# Designing a nanobody against an SbsA Ig-like domain

The target is an SbsA Ig-like domain-containing protein from Chloroflexota.

Target sequence: MARNQVTPTSGLSTSENSETATFTVALATVPEFAVDVAITSLDVTEGLVRIPSGTSASSLTLSFAADISALTPQTVVVAGQSYDVGTEPAGTVYTVQVGSVSSSDTGYAAIDPDNIVATNLDFP

Starting nanobody, numbered sequentially rather than by an antibody scheme: EVQLQASGGGFVQPGGSLRLSCAASGYTLEYMSVGWFRQAPGKEREFVSAIGLVLSETTYYADSVKGRFTISRDNSKNTVYLQMNSLRAEDTATYYCAPISQRYLGDENVKVKYWGQGTQVTVSS

Every structure and binding change here is a computational prediction, not an observation.

## 1. Y31W and S33P

The starting nanobody, our first template, has no reliable pose on the target, so its contacts are unknown. Is predicted binding lower or higher after Y31W and S33P in CDR1?

Lower. The larger ring and rigid proline leave the pose unresolved, and we keep the template.

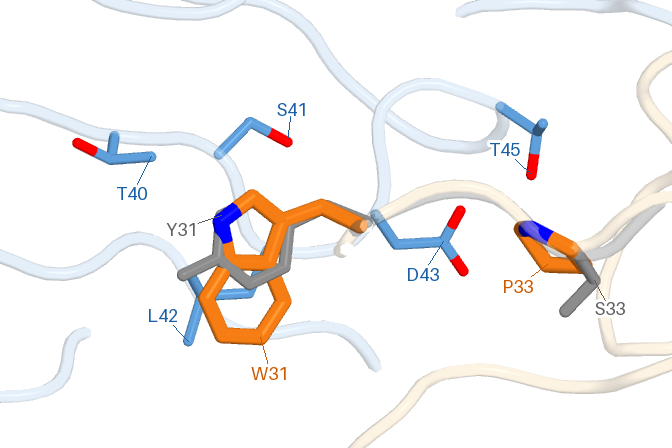
Y31W and S33P near target T40 to D43 and T45, with old side chains gray, new ones orange and target residues blue. Here and below, any dashes link polar atoms that lie close in one sampled model; the description keeps to bonds found in a majority of the models.

## 2. R103Y and K111F

Does trading two positive CDR3 residues for aromatics, R103Y and K111F, leave predicted binding intact?

No, it impairs it, and the pose stays uncertain. Losing positive charge may be costly against such an acidic target.

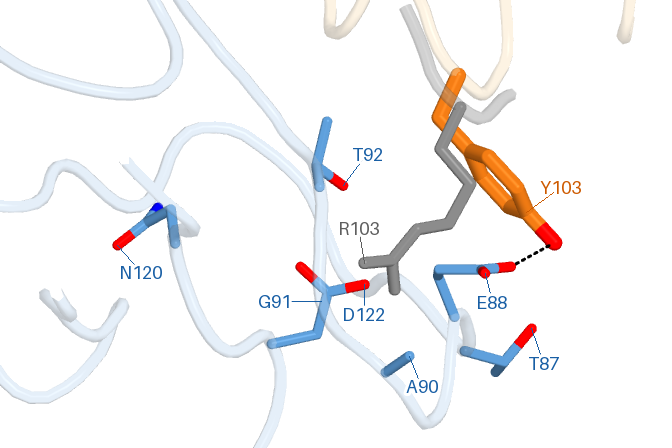
R103Y with target residues including T87, E88 and T92.

## 3. P99I

What does P99I, at the base of CDR3, do to the modelled interaction?

It loosens it. Proline may help shape the loop, but there is no dependable pose to check that against.

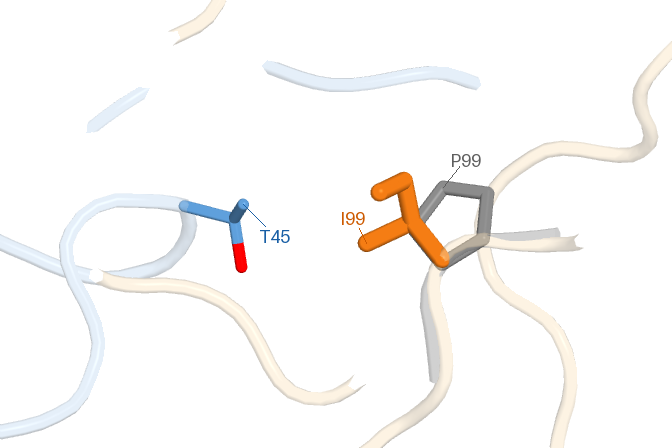
P99I near target T45, with the template overlaid on the mutant's pose.

## 4. V112Y and Y114W

Would larger aromatics at the far end of CDR3, V112Y and Y114W, help or hurt?

Hurt, the model predicts. The nanobody still finds no clear placement, so contacts offer no explanation.

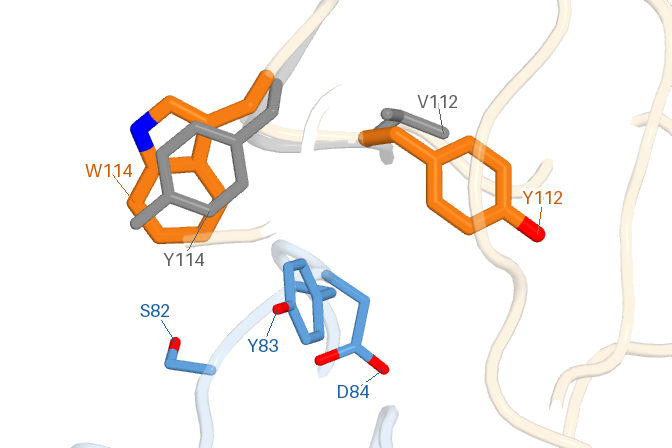
V112Y and Y114W beside target S82, Y83 and D84.

## 5. Y27W and Y31D

Is computed binding lower or higher after Y27W and Y31D replace two CDR1 tyrosines?

Lower. One change adds bulk and the other negative charge, and with no settled pose we cannot tell which matters.

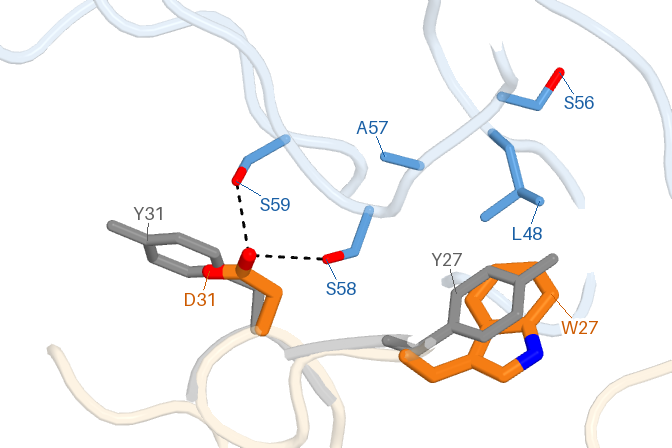
Y27W and Y31D near target L48 and S56 to S59, with the template overlaid on the mutant's pose.

## 6. K113S

Does predicted binding survive K113S, which shortens a CDR3 side chain and removes its charge?

No, it weakens. The pose remains uncertain, though this is another hint that CDR3's positive charges are useful.

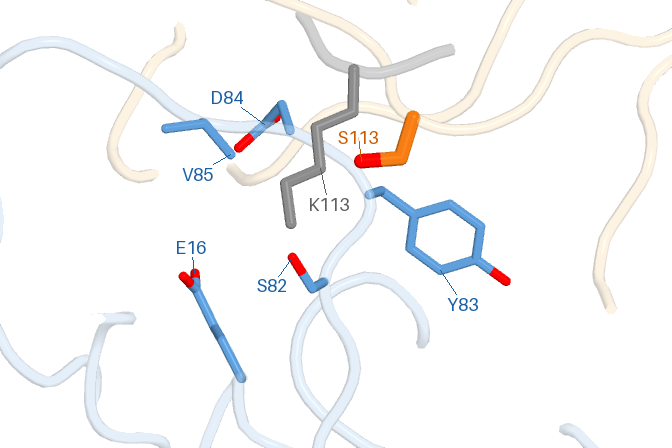
K113S with target E16 and S82 to V85.

## 7. Y104R and V112L

What do Y104R and V112L, both in CDR3, do to the modelled interaction?

They tighten it, and a credible pose appears. R104 forms salt bridges with target D84 and E88, and both new side chains pack against D84. Pairing arginine with an acidic loop is a plausible reason, though neither change is tested alone. This mutant becomes the template.

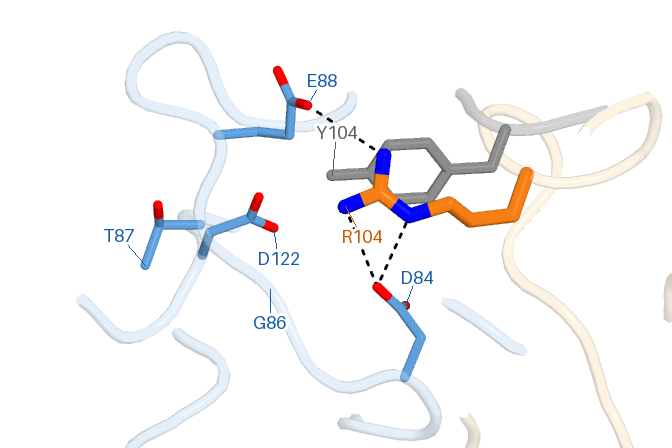
Y104R with target residues including D84, G86 and E88.

## 8. Y27L, S33D and P99L

In the template, Y27 rests against target L48, A57 and S58 and hydrogen-bonds to the backbone of target S56. S33 grazes target T45, and P99 lies against target Y83. Would Y27L, S33D and P99L help or hurt?

Hurt badly, by prediction, and the pose is no longer reliable. Losing the proline or adding an aspartate near an acidic surface could be responsible, but the three changes cannot be separated.

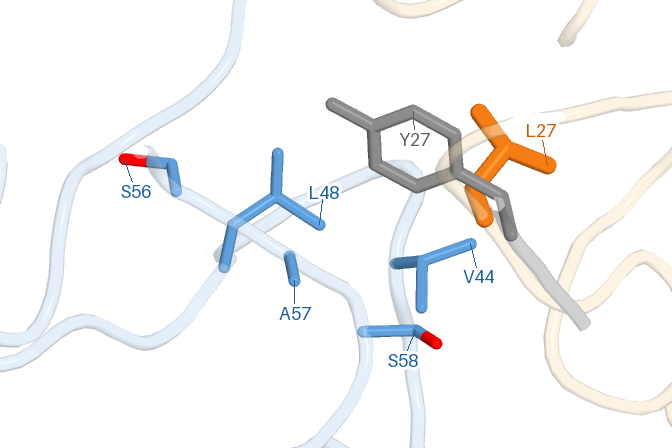
Y27L near target V44, L48 and S56 to S58, overlaid on the template's pose.

## 9. Y27N

Is predicted binding lower or higher after Y27N alone, which removes the ring lying on target L48, A57 and S58?

Neither; it is essentially the same. N27 packs against target S58 and hydrogen-bonds to its backbone, while R104 loses its packing on target D84. A small polar residue apparently serves as well as the ring. The template stays.

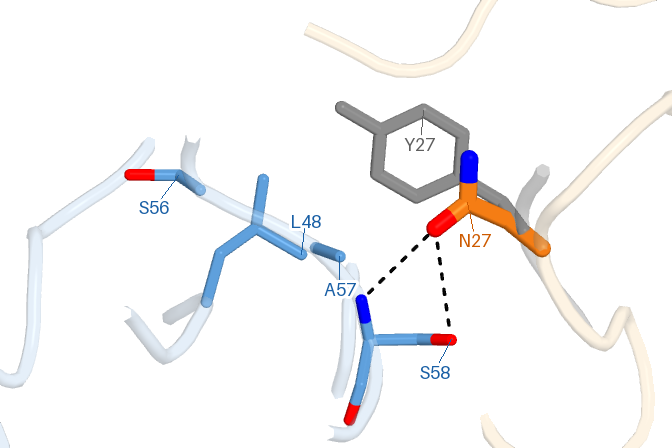
Y27N with target L48, S56, A57 and S58.

## 10. P99Y and K113L

P99 touches target Y83. K113 lies along target S82 to V85, hydrogen-bonding to S82 and pairing backbones with Y83. Do P99Y and K113L leave predicted binding intact?

No, it falls sharply, and the model cannot place the nanobody with confidence. Leucine lacks lysine's charged tip and tyrosine is much bulkier than proline, so either could disturb the fit around target Y83.

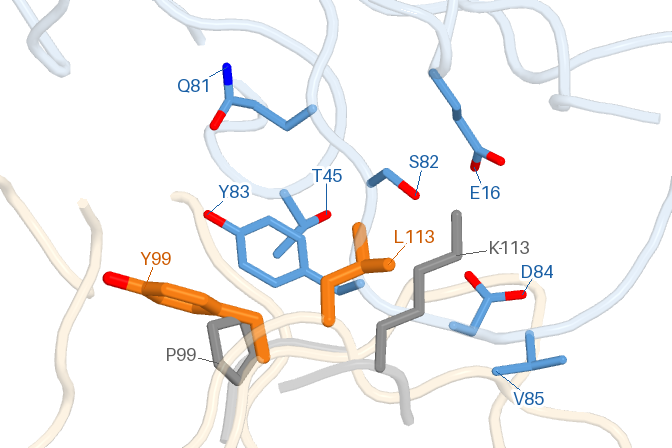
P99Y and K113L near target residues including Q81 to V85, overlaid on the template's pose.

## 11. S101Y and K111W

In CDR3, S101 hydrogen-bonds to target E46, while K111 packs on target V85 and pairs with its backbone. What do S101Y and K111W do to the modelled interaction?

They loosen it greatly, leaving no trustworthy pose. The big rings may crowd the interface, and another positive charge is gone.

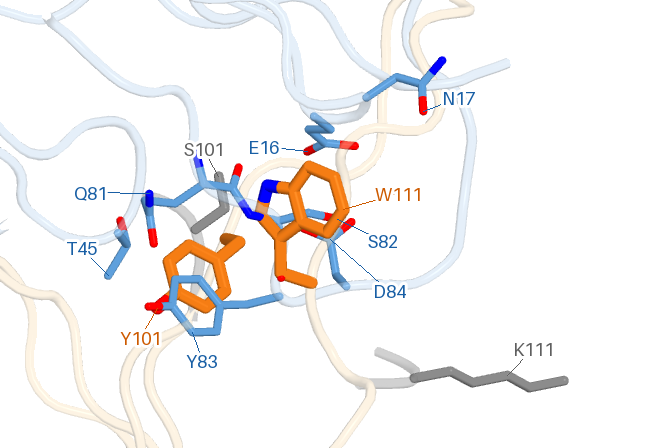
S101Y and K111W near target residues including E16 and Q81 to D84, overlaid on the template's pose.

## 12. S56D

The nanobody's S56, in CDR2, makes no lasting contact with the target. Would S56D help or hurt predicted binding?

Neither, really. D56 also stays clear of the target, which probably explains the tolerance. Elsewhere, R103 gains a salt bridge to target D84 as R104 loses its packing there. The template stays.

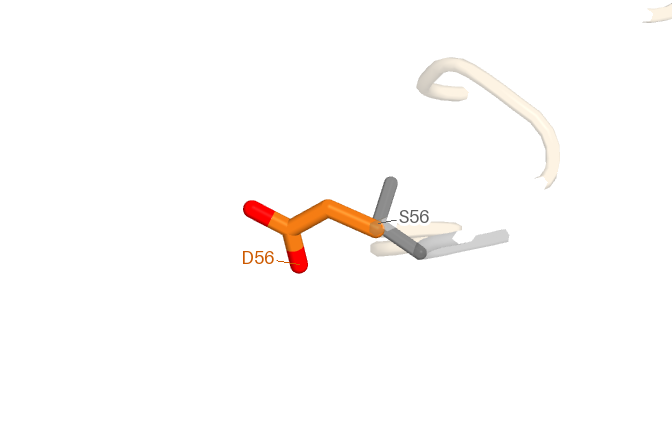
S56D, with no target residue close enough to draw.

## 13. Y27N, S56D and S101K

Y27 lies on target L48, A57 and S58, the nanobody's S56 has no steady partner, and S101 hydrogen-bonds to target E46. Is predicted binding lower or higher after Y27N, S56D and S101K together?

Much higher. K101 forms salt bridges with target E16 and E46 and hydrogen-bonds to the backbones of target T45 and Q81. N27 hydrogen-bonds to target S58, and D56 remains unengaged. The nanobody's E1 gains a hydrogen bond to target Q81, while K113 loses its packing on target S82.

Since the other two changes are each neutral alone, S101K is the likely driver, although it is never tested by itself. A long, flexible, positive side chain seems well suited to reaching both glutamates. All three changes enter the template.

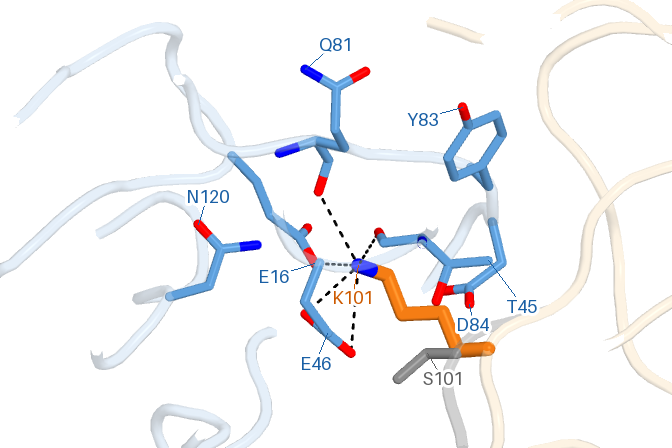
S101K with target residues including E16, T45, E46 and Q81.

## 14. I100L

I100, in CDR3, only brushes target T45. Does I100L leave predicted binding intact?

Yes, and it improves it. L100 makes the same faint contact, so its own interactions do not explain the gain. K111 gains packing on target V85, suggesting that moving the side chain's branch away from the backbone lets the loop settle differently. This becomes the template.

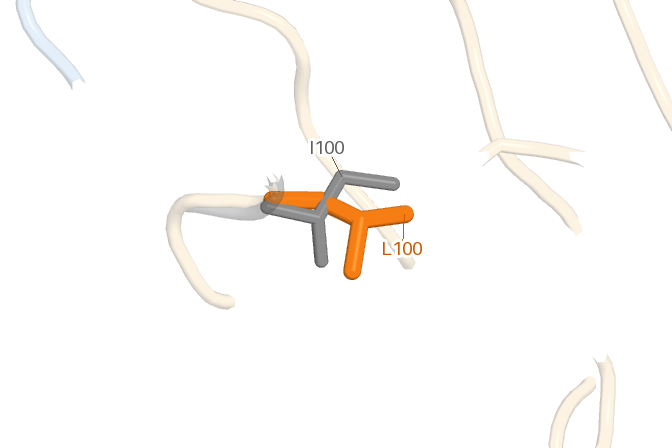
I100L, with no target residue close enough to draw.

## 15. L55Q and P99I

L55, in CDR2, has no steady target partner, while P99 rests on target Y83. What do L55Q and P99I do to the modelled interaction?

They loosen it severely, and the pose becomes uncertain. Every mutant replacing P99 has fared worse, including P99I alone, so the proline is the likelier cause.

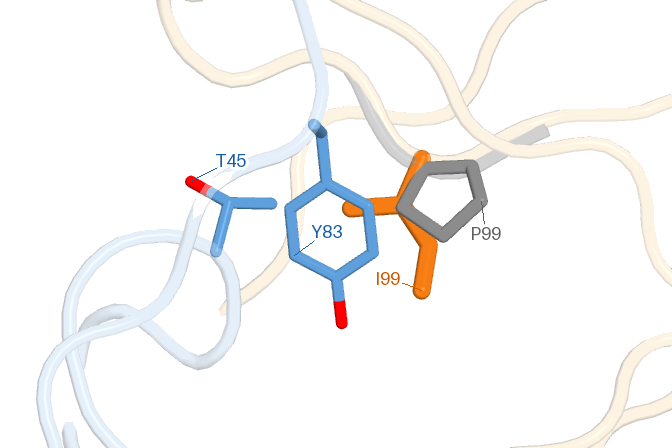
P99I near target T45 and Y83, overlaid on the template's pose.

## 16. L53F and Y114K

L53, in CDR2, packs against target D43, and Y114 skims target S82 and Y83. Would L53F and Y114K help or hurt?

Neither, according to the model. F53 keeps the contact with target D43, and K114 finds no steady partner. Extra positive charge seems to add little without an acid to pair with. We keep the template.

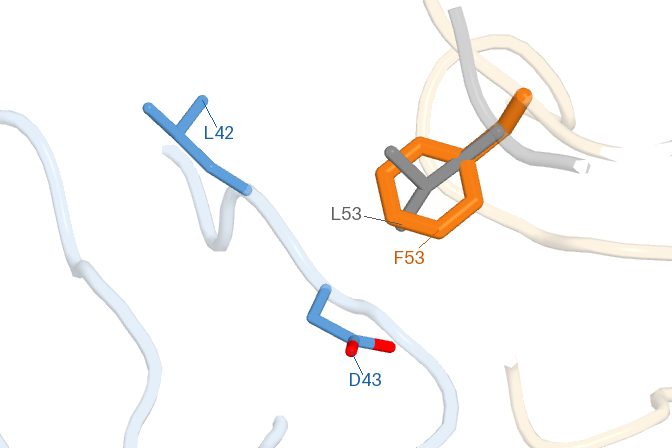
L53F beside target L42 and D43.

## 17. L53F and Q102E

L53 sits against target D43, and Q102, in CDR3, hardly touches target T45. Is predicted binding lower or higher after L53F and Q102E?

It is about the same. F53 again packs on target D43, E102 stays marginal, and the nanobody's V2 picks up contact with target V44. The added acid is probably tolerated because it barely meets the target. The template stands.

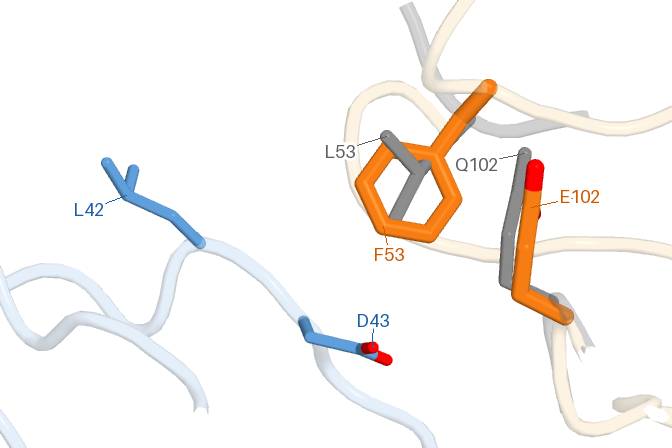
L53F and Q102E, with target L42 and D43.

## What this target wants

The best design is mutant 14, carrying Y27N, S56D, I100L, S101K, Y104R and V112L. Its predicted binding is far better than the start's, with moderate confidence in the interface.

Final sequence: EVQLQASGGGFVQPGGSLRLSCAASGNTLEYMSVGWFRQAPGKEREFVSAIGLVLDETTYYADSVKGRFTISRDNSKNTVYLQMNSLRAEDTATYYCAPLKQRRLGDENVKLKYWGQGTQVTVSS

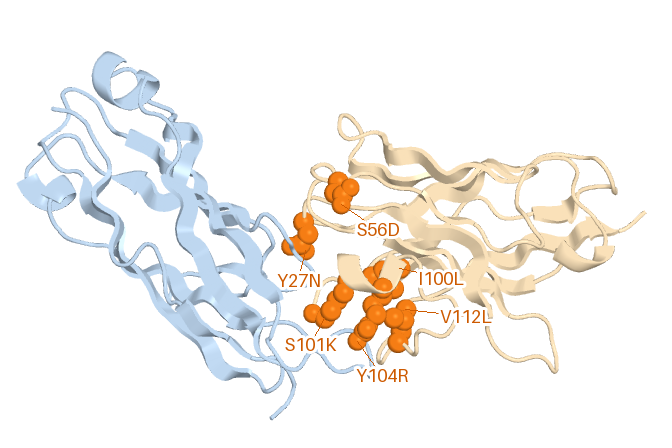
The final complex, with the target pale blue, the nanobody pale orange and changed side chains as orange spheres.

The predictions favor long, positive CDR3 side chains placed against the target's acids. K101 and R103 pair with target E16 and E46, and R104 pairs with target D84. The lysines at 111 and 113 lie along target Y83 to V85, making backbone hydrogen bonds to it. The model also favors proline at 99, against target Y83, and leucine over isoleucine at 100.

Outside CDR3, the nanobody's E1 and V2 meet target Q81, Y83 and L48, while Y31 and M32 supply aromatic and hydrophobic packing on target T40, L42 and V44. Position 27, beside target S58, accepts asparagine or tyrosine, and 53 accepts leucine or phenylalanine. Positions 56, 102 and 114 appear tolerant.

The predictions argue against replacing P99 or trading away the positive residues at 103, 111 and 113, though most of those changes are tested only in combination. Every mutant that adds an aromatic ring to CDR3 also fares worse.